# Designing a nanobody against a DUF3828 protein

The target is a DUF3828 domain-containing protein from Enterobacteriaceae.

Target sequence: MAGHSDPIERAVKFNSWYVNQINKDIFPITDGNEIDKYVTASTMKKLRHAQDPRYADEEFYEADIFLKAQYVGDDWPQNVTAIAGDTDPVCVNVYIAFGKKKDHIVIDCMVKEDNLWKVQSVSAVEFSRNLTIPN

Starting nanobody, numbered sequentially: QVQLQESGGGLVQPGGSLRLSCAASGLFLFFSDASWYRQAPGKERELVATTSRTGRSTQYADSVKGRFTISRDNAKNTVSLQMNSLKPEDTAVYYCNLNPNYLGRRGDYWGQGTQVTVSS

This is the structural model for those sequences.
């Protein structure tokens, strides 16, 4: 199958890499630039702006922006799965589940930047814990 | 508001053990290194132990290495200090500290402290 430019494969690869980095106390937003291979430039600019001390009082995040969580589940690093997808006018949306129970789900908005599928944004809300997998 | 609540202090004989706990509210531990400090009367507050945001990296003051263990449970939003082989020199008020600096969340937060007294 065509794996090089598949947005689903890219989303799984990113989330697997990302959660494993966090699990090792490596925080890709602040620690190096490898994340630029997976996340759009506009999103990385916004996140790096939020980390800049000059803007400390202007915006902050309640959870890790990509995991939509304040922790890493014990079985998440070995269990990252694409479970659904859809498309809207902006994104190919990939539904990524963490853990064997697949009860922590994020939605990656994948866009093409410089011929690579990259994460533009990530969504998760309380409804994702009870989400019926779309057909 | 951020609140840190320490518990588990008390009076113990030399060689004994205590387990301190710090429960955080209004701030999630994932965004912060977590530390225990202590202050004896007439002395400066000193670092005892610190643990990284995920708990994978830890550091200890030389005076407590091998006797004290810091741990954290980010899902329960708590950090703990297991203190073994206690000595009279360990007598102090122990404080939990969170110092977040990640994704716009910044601060320096302290609990009210819990007294540990080691005496024969």
């Amino acid at each position: 199958m065509a794996g090089h430019s598949d947005p689903i494969e890219r989303a799984v690869k990113f989330n697997s890499w990302y959660v494993n980095q966090i699990n090792k106390d490596i925080f890709p937003i602040t620690d190096g630039n490898e994340i630029d291979k997976y996340v759009t430039a506009s999103t990385m600019k916004k996140l790096r702006h939020a980390q800049d001390p000059r803007y400390a009082d202007e915006e902050f995040y309640e959870a890790d922006i990509f995991l939509k969580a304040q922790y890493v589940g014990d079985d998440w690093p070995q269990n990252v799965t694409a479970i659904a997808g859809d498309t809207d006018p902006v994104c190919v949306n990939v539904y990524i589940a963490f853990g064997k129970k697949k009860d922590h789900i994020v939605i990656d908005c994948m866009v093409k930047e410089d011929n690579l599928w990259k994460v533009q944004s990530v969504s998760a809300v309380e409804f994702s814990r009870n989400l019926t997998i779309p057909n | 508001q951020v609140q840190l609540q320490e518990s588990g202090g008390g009076l113990v004989q030399p060689g004994g053990s205590l387990r301190l706990s710090c429960a955080a509210s209004g701030l999630f531990l994932f965004f912060s290194d977590a530390s225990w400090y202590r202050q004896a009367p007439g002395k400066e507050r000193e670092l005892v132990a610190t643990t990284s945001r995920t708990g994978r990296s830890t550091q200890y003051a030389d005076s407590v290495k091998g006797r004290f263990t810091i741990s954290r449970d980010n899902a329960k939003n708590t950090v703990s200090l297991q203190m073994n082989s206690l000595k009279p020199e360990d007598t102090a008020v122990y404080y939990c500290n969170l110092n977040p600096n990640y994704l716009g969340r910044r601060g320096d937060y302290w609990g009210q402290g819990t007294q540990v007294t080691v005496s024969s």

The effects of substitutions are inferred from structure predictions, so structures and outcomes alike are computed rather than measured.

## Variant 1

Are Thr54Ser and Arg56His together expected to enhance or reduce affinity?

Prediction: They enhance it, and this variant becomes the current lead.

In CDR2, Ser54 keeps threonine's hydroxyl and its hydrogen bonding to target Asp25, while its packing shifts to target Asn23. His56, like the arginine it replaces, hydrogen-bonds to that asparagine's backbone. Smaller side chains may let the loop settle more comfortably.

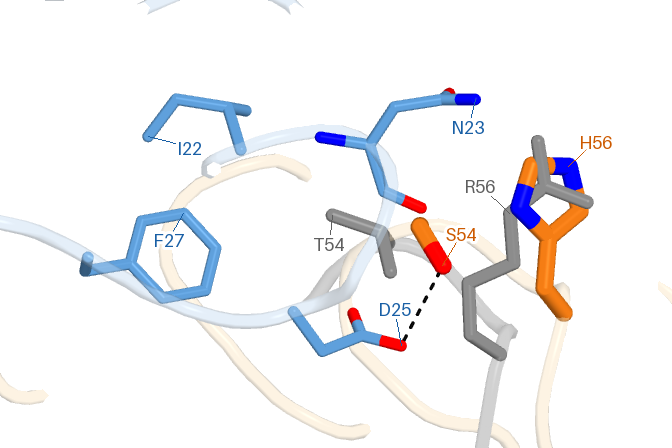
Thr54Ser and Arg56His, with old side chains gray, new ones orange, and target Ile22, Asn23, Asp25 and Phe27 blue. These views use one predicted model apiece and draw its polar contacts as dashes; the description keeps to bonds found in a majority of the models.

## Variant 2

Do Phe28Trp, Phe30Leu and Arg53His favour binding or disfavour it?

Prediction: They favour it, and all three carry forward.

In CDR1, Trp28 keeps phenylalanine's contacts with target Glu62 and Gln70 and adds Ala63 and Asp64. Its indole NH, which phenylalanine lacks, hydrogen-bonds to the backbone of target Tyr61. Leu30 still lies against target Ile22, Gln70 and Tyr71, and His53 in CDR2 trades a backbone hydrogen bond to target Asp25 for packing. Tryptophan plausibly helps, but its effect is not isolated.

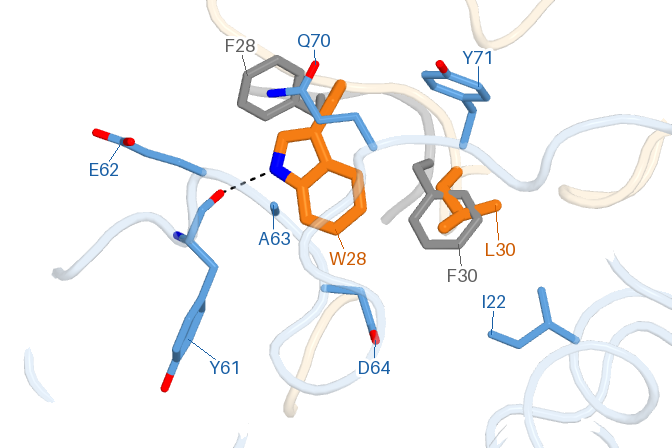
Phe30Leu and Phe28Trp with target Ile22, Tyr61, Glu62, Asp64 and Gln70.

## Variant 3

Relative to the current lead, do Leu30Glu and Tyr102Phe make a tighter or a looser binder?

Prediction: Far looser, so the lead stands.

The model cannot place this variant reliably. In the lead, Tyr102 of CDR3 hydrogen-bonds to target Asp64 and the backbone of target Ile65, using a hydroxyl that phenylalanine lacks. Glu30 would put a charge where leucine meets target Ile22 and Tyr71. Either change could be costly.

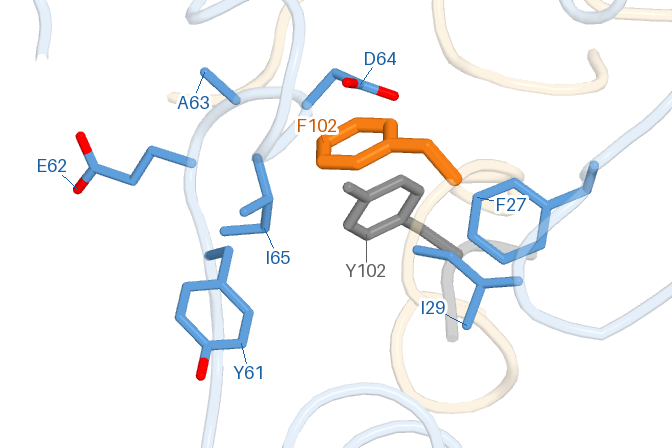
Tyr102Phe with target Phe27, Tyr61, Asp64 and Ile65.

## Variant 4

Does binding survive Phe31Tyr, Ser57Asn and Arg105Tyr intact?

Prediction: No, it weakens, and the variant is set aside.

Tyr31 keeps phenylalanine's packing and adds a hydrogen bond to target Asp64. Asn57 bonds to target Asp25, which serine only grazes. In CDR3, Tyr105 rests on target Phe60 but gives up arginine's hydrogen bonds to the target backbone at Asp57 and Glu59. Some packing elsewhere disappears too, including binder Trp28 against target Asp64, so the gains may not repay the losses.

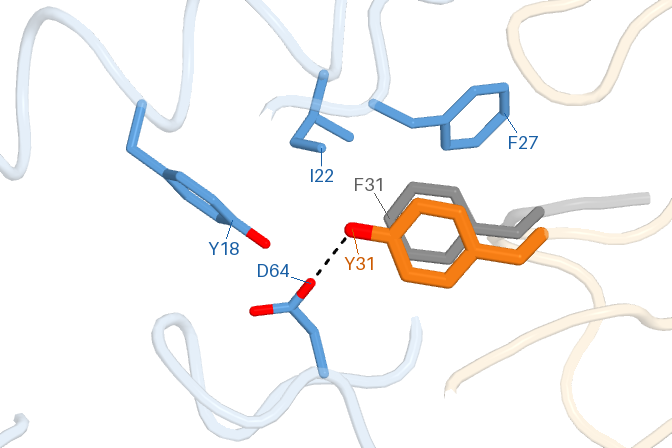
Phe31Tyr with target Tyr18, Ile22, Phe27 and Asp64.

## Variant 5

Would Ser52Asn and Leu103Val be expected to raise or lower binding relative to the current lead?

Prediction: Lower it sharply, most likely. Neither is kept.

No dependable complex emerges. The lead's Ser52 hydrogen-bonds to target Asp25, and its Leu103 nestles among target Phe27, Ile29, Gln51 and Tyr61. Asparagine may crowd the first site, while valine may be too short to fill the second.

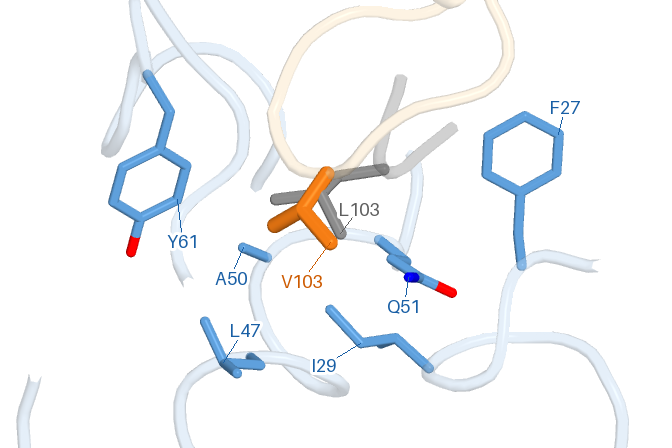
Leu103Val with target Phe27, Ile29, Gln51 and Tyr61.

## Variant 6

Is the combination of Trp28Phe, Leu30Phe and His56Arg expected to enhance or reduce affinity?

Prediction: It reduces affinity greatly, leaving the lead unchanged.

The binding geometry becomes uncertain. Phe28 cannot make tryptophan's hydrogen bond to target Tyr61, yet all three substitutions restore residues that make contacts in the starting design. They may suit the binder less well alongside His53 and Ser54, but the contacts do not explain so large a drop.

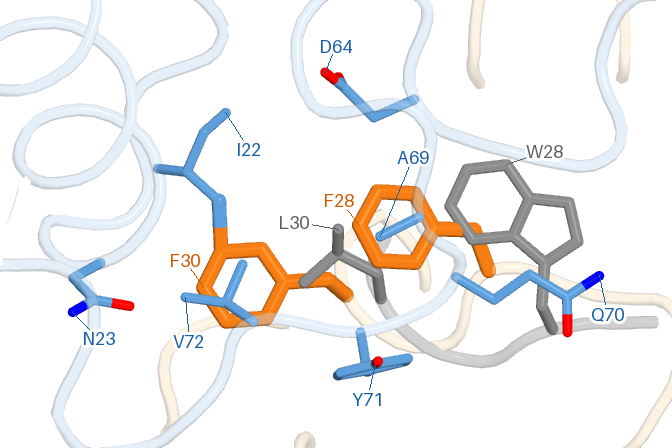
Trp28Phe and Leu30Phe with target Ile22, Asp64, Gln70 and Tyr71.

## Variant 7

Do Phe31Leu, Ser54Ile and Leu103Glu favour binding or disfavour it?

Prediction: They strongly disfavour it and are discarded.

With no trustworthy structure, the clues come from the lead. Leu31 removes an aromatic ring from beside target Ile22 and Phe27, and Ile54 removes a hydroxyl that bonds to target Asp25. Glu103 would bury a charge in a largely hydrophobic patch, which usually carries a penalty.

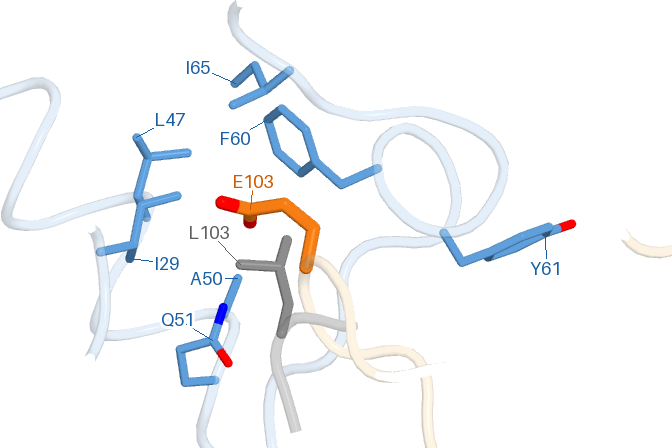
Leu103Glu with target Ile29, Leu47, Tyr61 and Ile65.

## Variant 8

Is the variant with Leu30Thr, His53Asn and Ser57Leu a tighter or a looser binder than the current lead?

Prediction: Much looser, so the lead stays.

Its position on the target is unresolved. Threonine is shorter and more polar than leucine and may cover target Ile22 and Tyr71 poorly. The other substitutions both alter the surroundings of target Asp25, removing histidine's ring and bringing a greasy leucine near the charge.

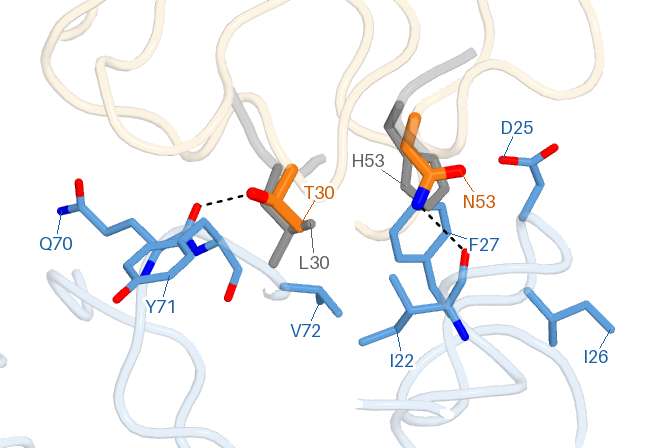
Leu30Thr and His53Asn with target Ile22, Asp25, Gln70 and Tyr71.

## Variant 9

Does binding survive Phe31Tyr, Ser54Thr and Tyr102Trp intact?

Prediction: No, it weakens severely, and the variant is dropped.

The model finds no convincing arrangement. Tyr31 and Thr54 each make hydrogen bonds in earlier designs, so suspicion falls tentatively on Trp102. It is bulkier than tyrosine and lacks the hydroxyl that engages target Asp64 and Ile65.

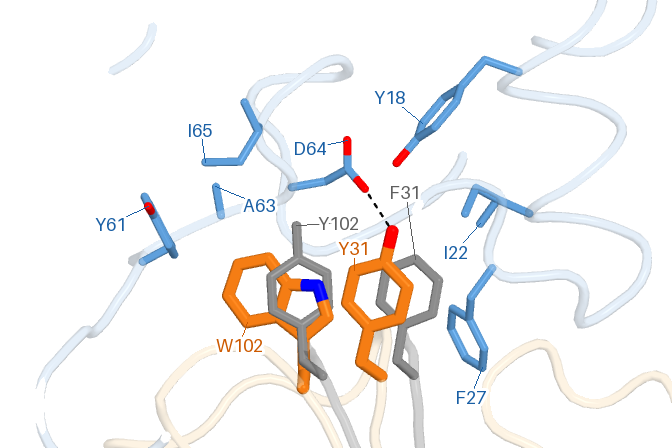
Tyr102Trp and Phe31Tyr with target Ile22, Phe27, Asp64 and Ile65.

## Variant 10

Would Leu30Val, Ser52His and Arg105Ser be expected to raise or lower binding?

Prediction: Most likely lower it, far below the current lead, which is retained.

The new contacts cannot be read with confidence. Val30 has less reach toward target Ile22 and Tyr71, and His52 may be too large for serine's place beside target Asp25. Ser105 is probably too short to replace arginine's bonds to the target backbone.

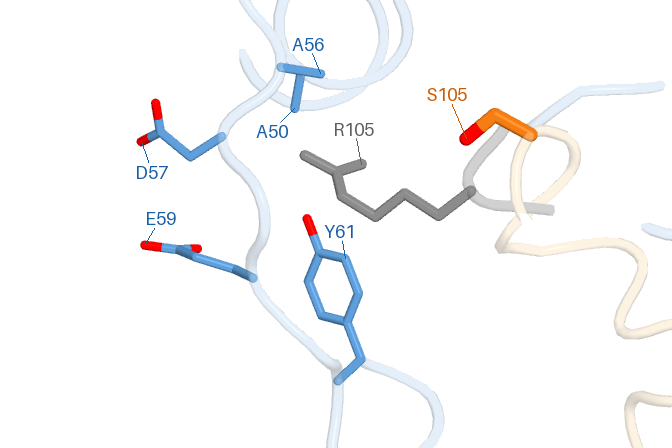
Arg105Ser laid onto the earlier design's pose, with target Asp57, Glu59 and Tyr61.

## Variant 11

Are Phe31Ser, Ser57Pro and Tyr102Phe expected to enhance or reduce affinity?

Prediction: They reduce it steeply, and none carries forward.

Again the complex is poorly defined. Ser31 would forfeit ring packing against target Ile22 and Phe27, and proline may distort CDR2. Phe102 loses the hydrogen-bonding hydroxyl, as in variant 3, although other substitutions accompany it both times.

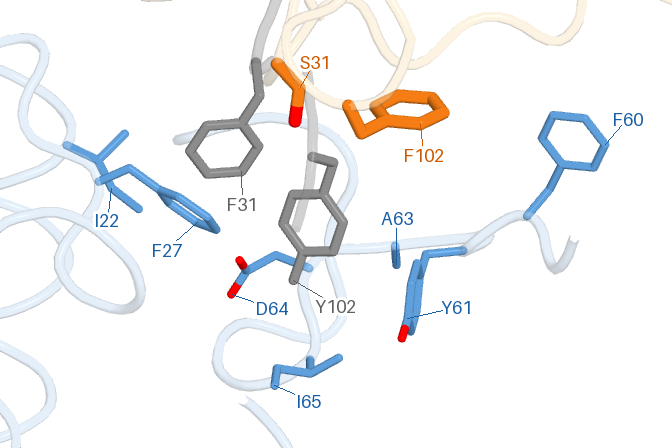
Tyr102Phe and Phe31Ser laid onto the earlier design's pose, with target Ile22, Phe27, Asp64 and Ile65.

## Variant 12

Do Phe31Tyr, Pro100Phe and Arg105Tyr favour binding or disfavour it?

Prediction: They favour it, and this variant becomes the current lead.

Pro100 in CDR3 has no lasting target contact, whereas Phe100 meets target Phe60, as do binder Tyr105 and Leu27. Tyr31 again hydrogen-bonds to target Asp64. Variant 4 has the same parent and both tyrosines, so the reversal points to adding Phe100, keeping Ser57, or both. A hydrophobic cluster around target Phe60 may offset the loss of arginine's hydrogen bonds.

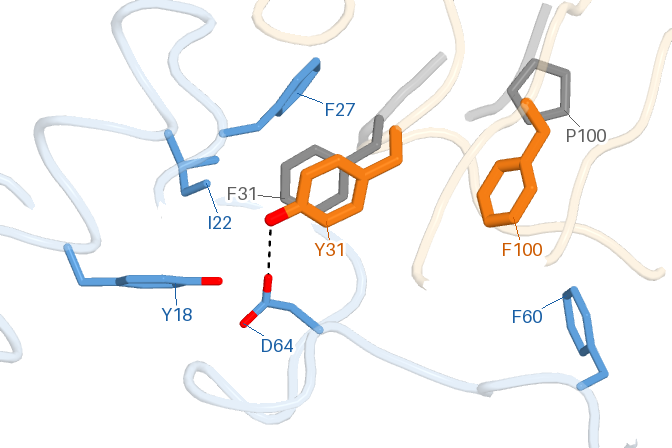
Phe31Tyr and Pro100Phe with target Ile22, Phe27, Phe60 and Asp64.

## Variant 13

Relative to the current lead, do Leu27Glu and Arg106Met give a tighter or a looser binder?

Prediction: Far looser, so neither is adopted.

In CDR1, Glu27 abandons target Phe60 and hydrogen-bonds to target Gln70, but sits near target Glu62, where like charges probably repel. Neighbouring binder Trp28 loses its bond to target Tyr61 and some packing. Met106 also fails to hold arginine's contact with target Pro53.

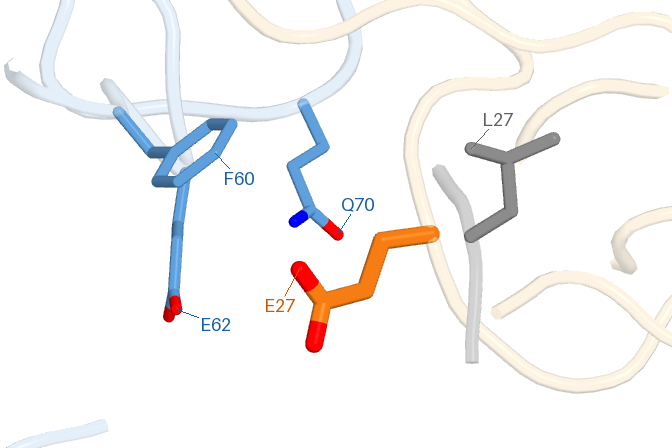
Leu27Glu with target Phe60, Glu62 and Gln70.

## Variant 14

Does binding survive His53Pro, Ser54Arg and Tyr102His intact?

Prediction: No, it weakens drastically, and the lead holds.

No credible binding mode appears. The lead's His53 hydrogen-bonds to the backbone of target Ile22, which proline cannot do. Arg54 might seem to complement target Asp25, but may be too long for serine's niche. His102 may fall short of tyrosine's bond to target Ile65.

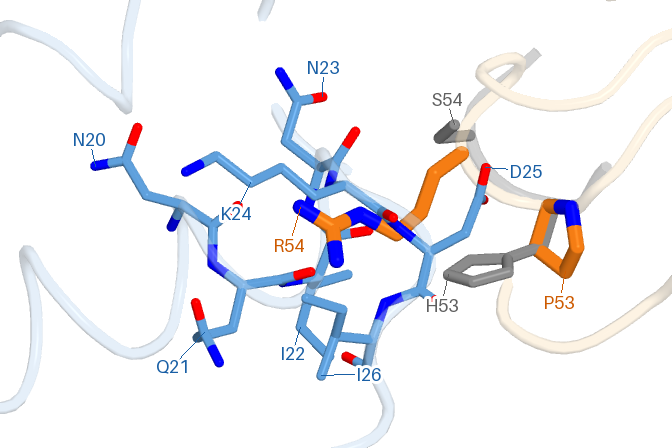
Ser54Arg and His53Pro laid onto the earlier design's pose, with target Ile22, Asn23 and Asp25.

## Variant 15

Would Tyr31Trp, Ser54Leu and Leu103Ile be expected to raise or lower binding relative to the current lead?

Prediction: Lower it greatly, most likely. They are not kept.

Trp31 still hydrogen-bonds to target Asp64 but no longer packs against it. Leu54 keeps the backbone bond to target Asp25 while losing the side-chain one. Ile103 exchanges target Leu47 for Ile29 and Gln51. The missing serine hydroxyl may matter, though these modest shifts only partly explain the drop.

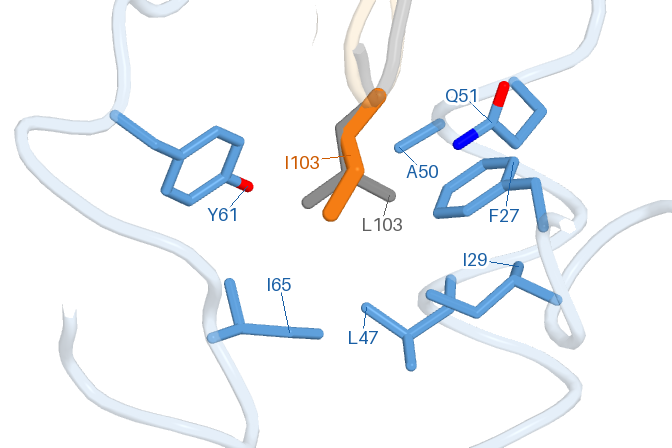
Leu103Ile with target Ile29, Leu47, Gln51, Tyr61 and Ile65.

## What this target wants

Variant 12 is the best design overall. It carries Phe28Trp, Phe30Leu, Phe31Tyr, Arg53His, Thr54Ser, Arg56His, Pro100Phe and Arg105Tyr. Its predicted binding is far better than the starting nanobody's, and its interface is modelled with moderate confidence.

Final sequence: QVQLQESGGGLVQPGGSLRLSCAASGLWLLYSDASWYRQAPGKERELVATTSHSGHSTQYADSVKGRFTISRDNAKNTVSLQMNSLKPEDTAVYYCNLNFNYLGYRGDYWGQGTQVTVSS

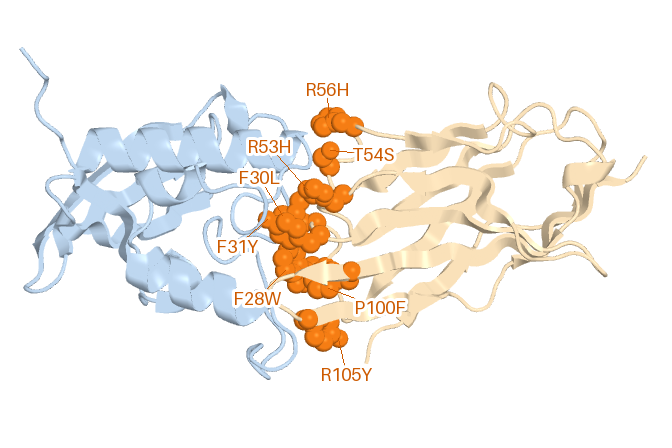
The final complex, with the target pale blue, the binder pale orange and side chains that differ from the start as orange spheres.

Because substitutions come in groups, preferences at single positions remain inferences. In CDR1, the predictions favour Trp28 spanning the target loop from Phe60 to Asp64, Leu30 against target Ile22 and Tyr71, and tyrosine or phenylalanine at 31 beside target Phe27.

In CDR2, they favour small hydroxyl side chains at 52 and 54 for bonding to target Asp25, with histidines at 53 and 56 against the same stretch of target.

In CDR3, they favour Tyr102 for its bond to the target backbone at Ile65 and Leu103 for the hydrophobic patch around target Tyr61. Aromatic rings at 100 and 105 join binder Leu27 around target Phe60.

The predictions disfavour combinations that put glutamate at binder positions 27, 30 or 103, add bulk at 52 or 54, or replace Ser57 or Tyr102.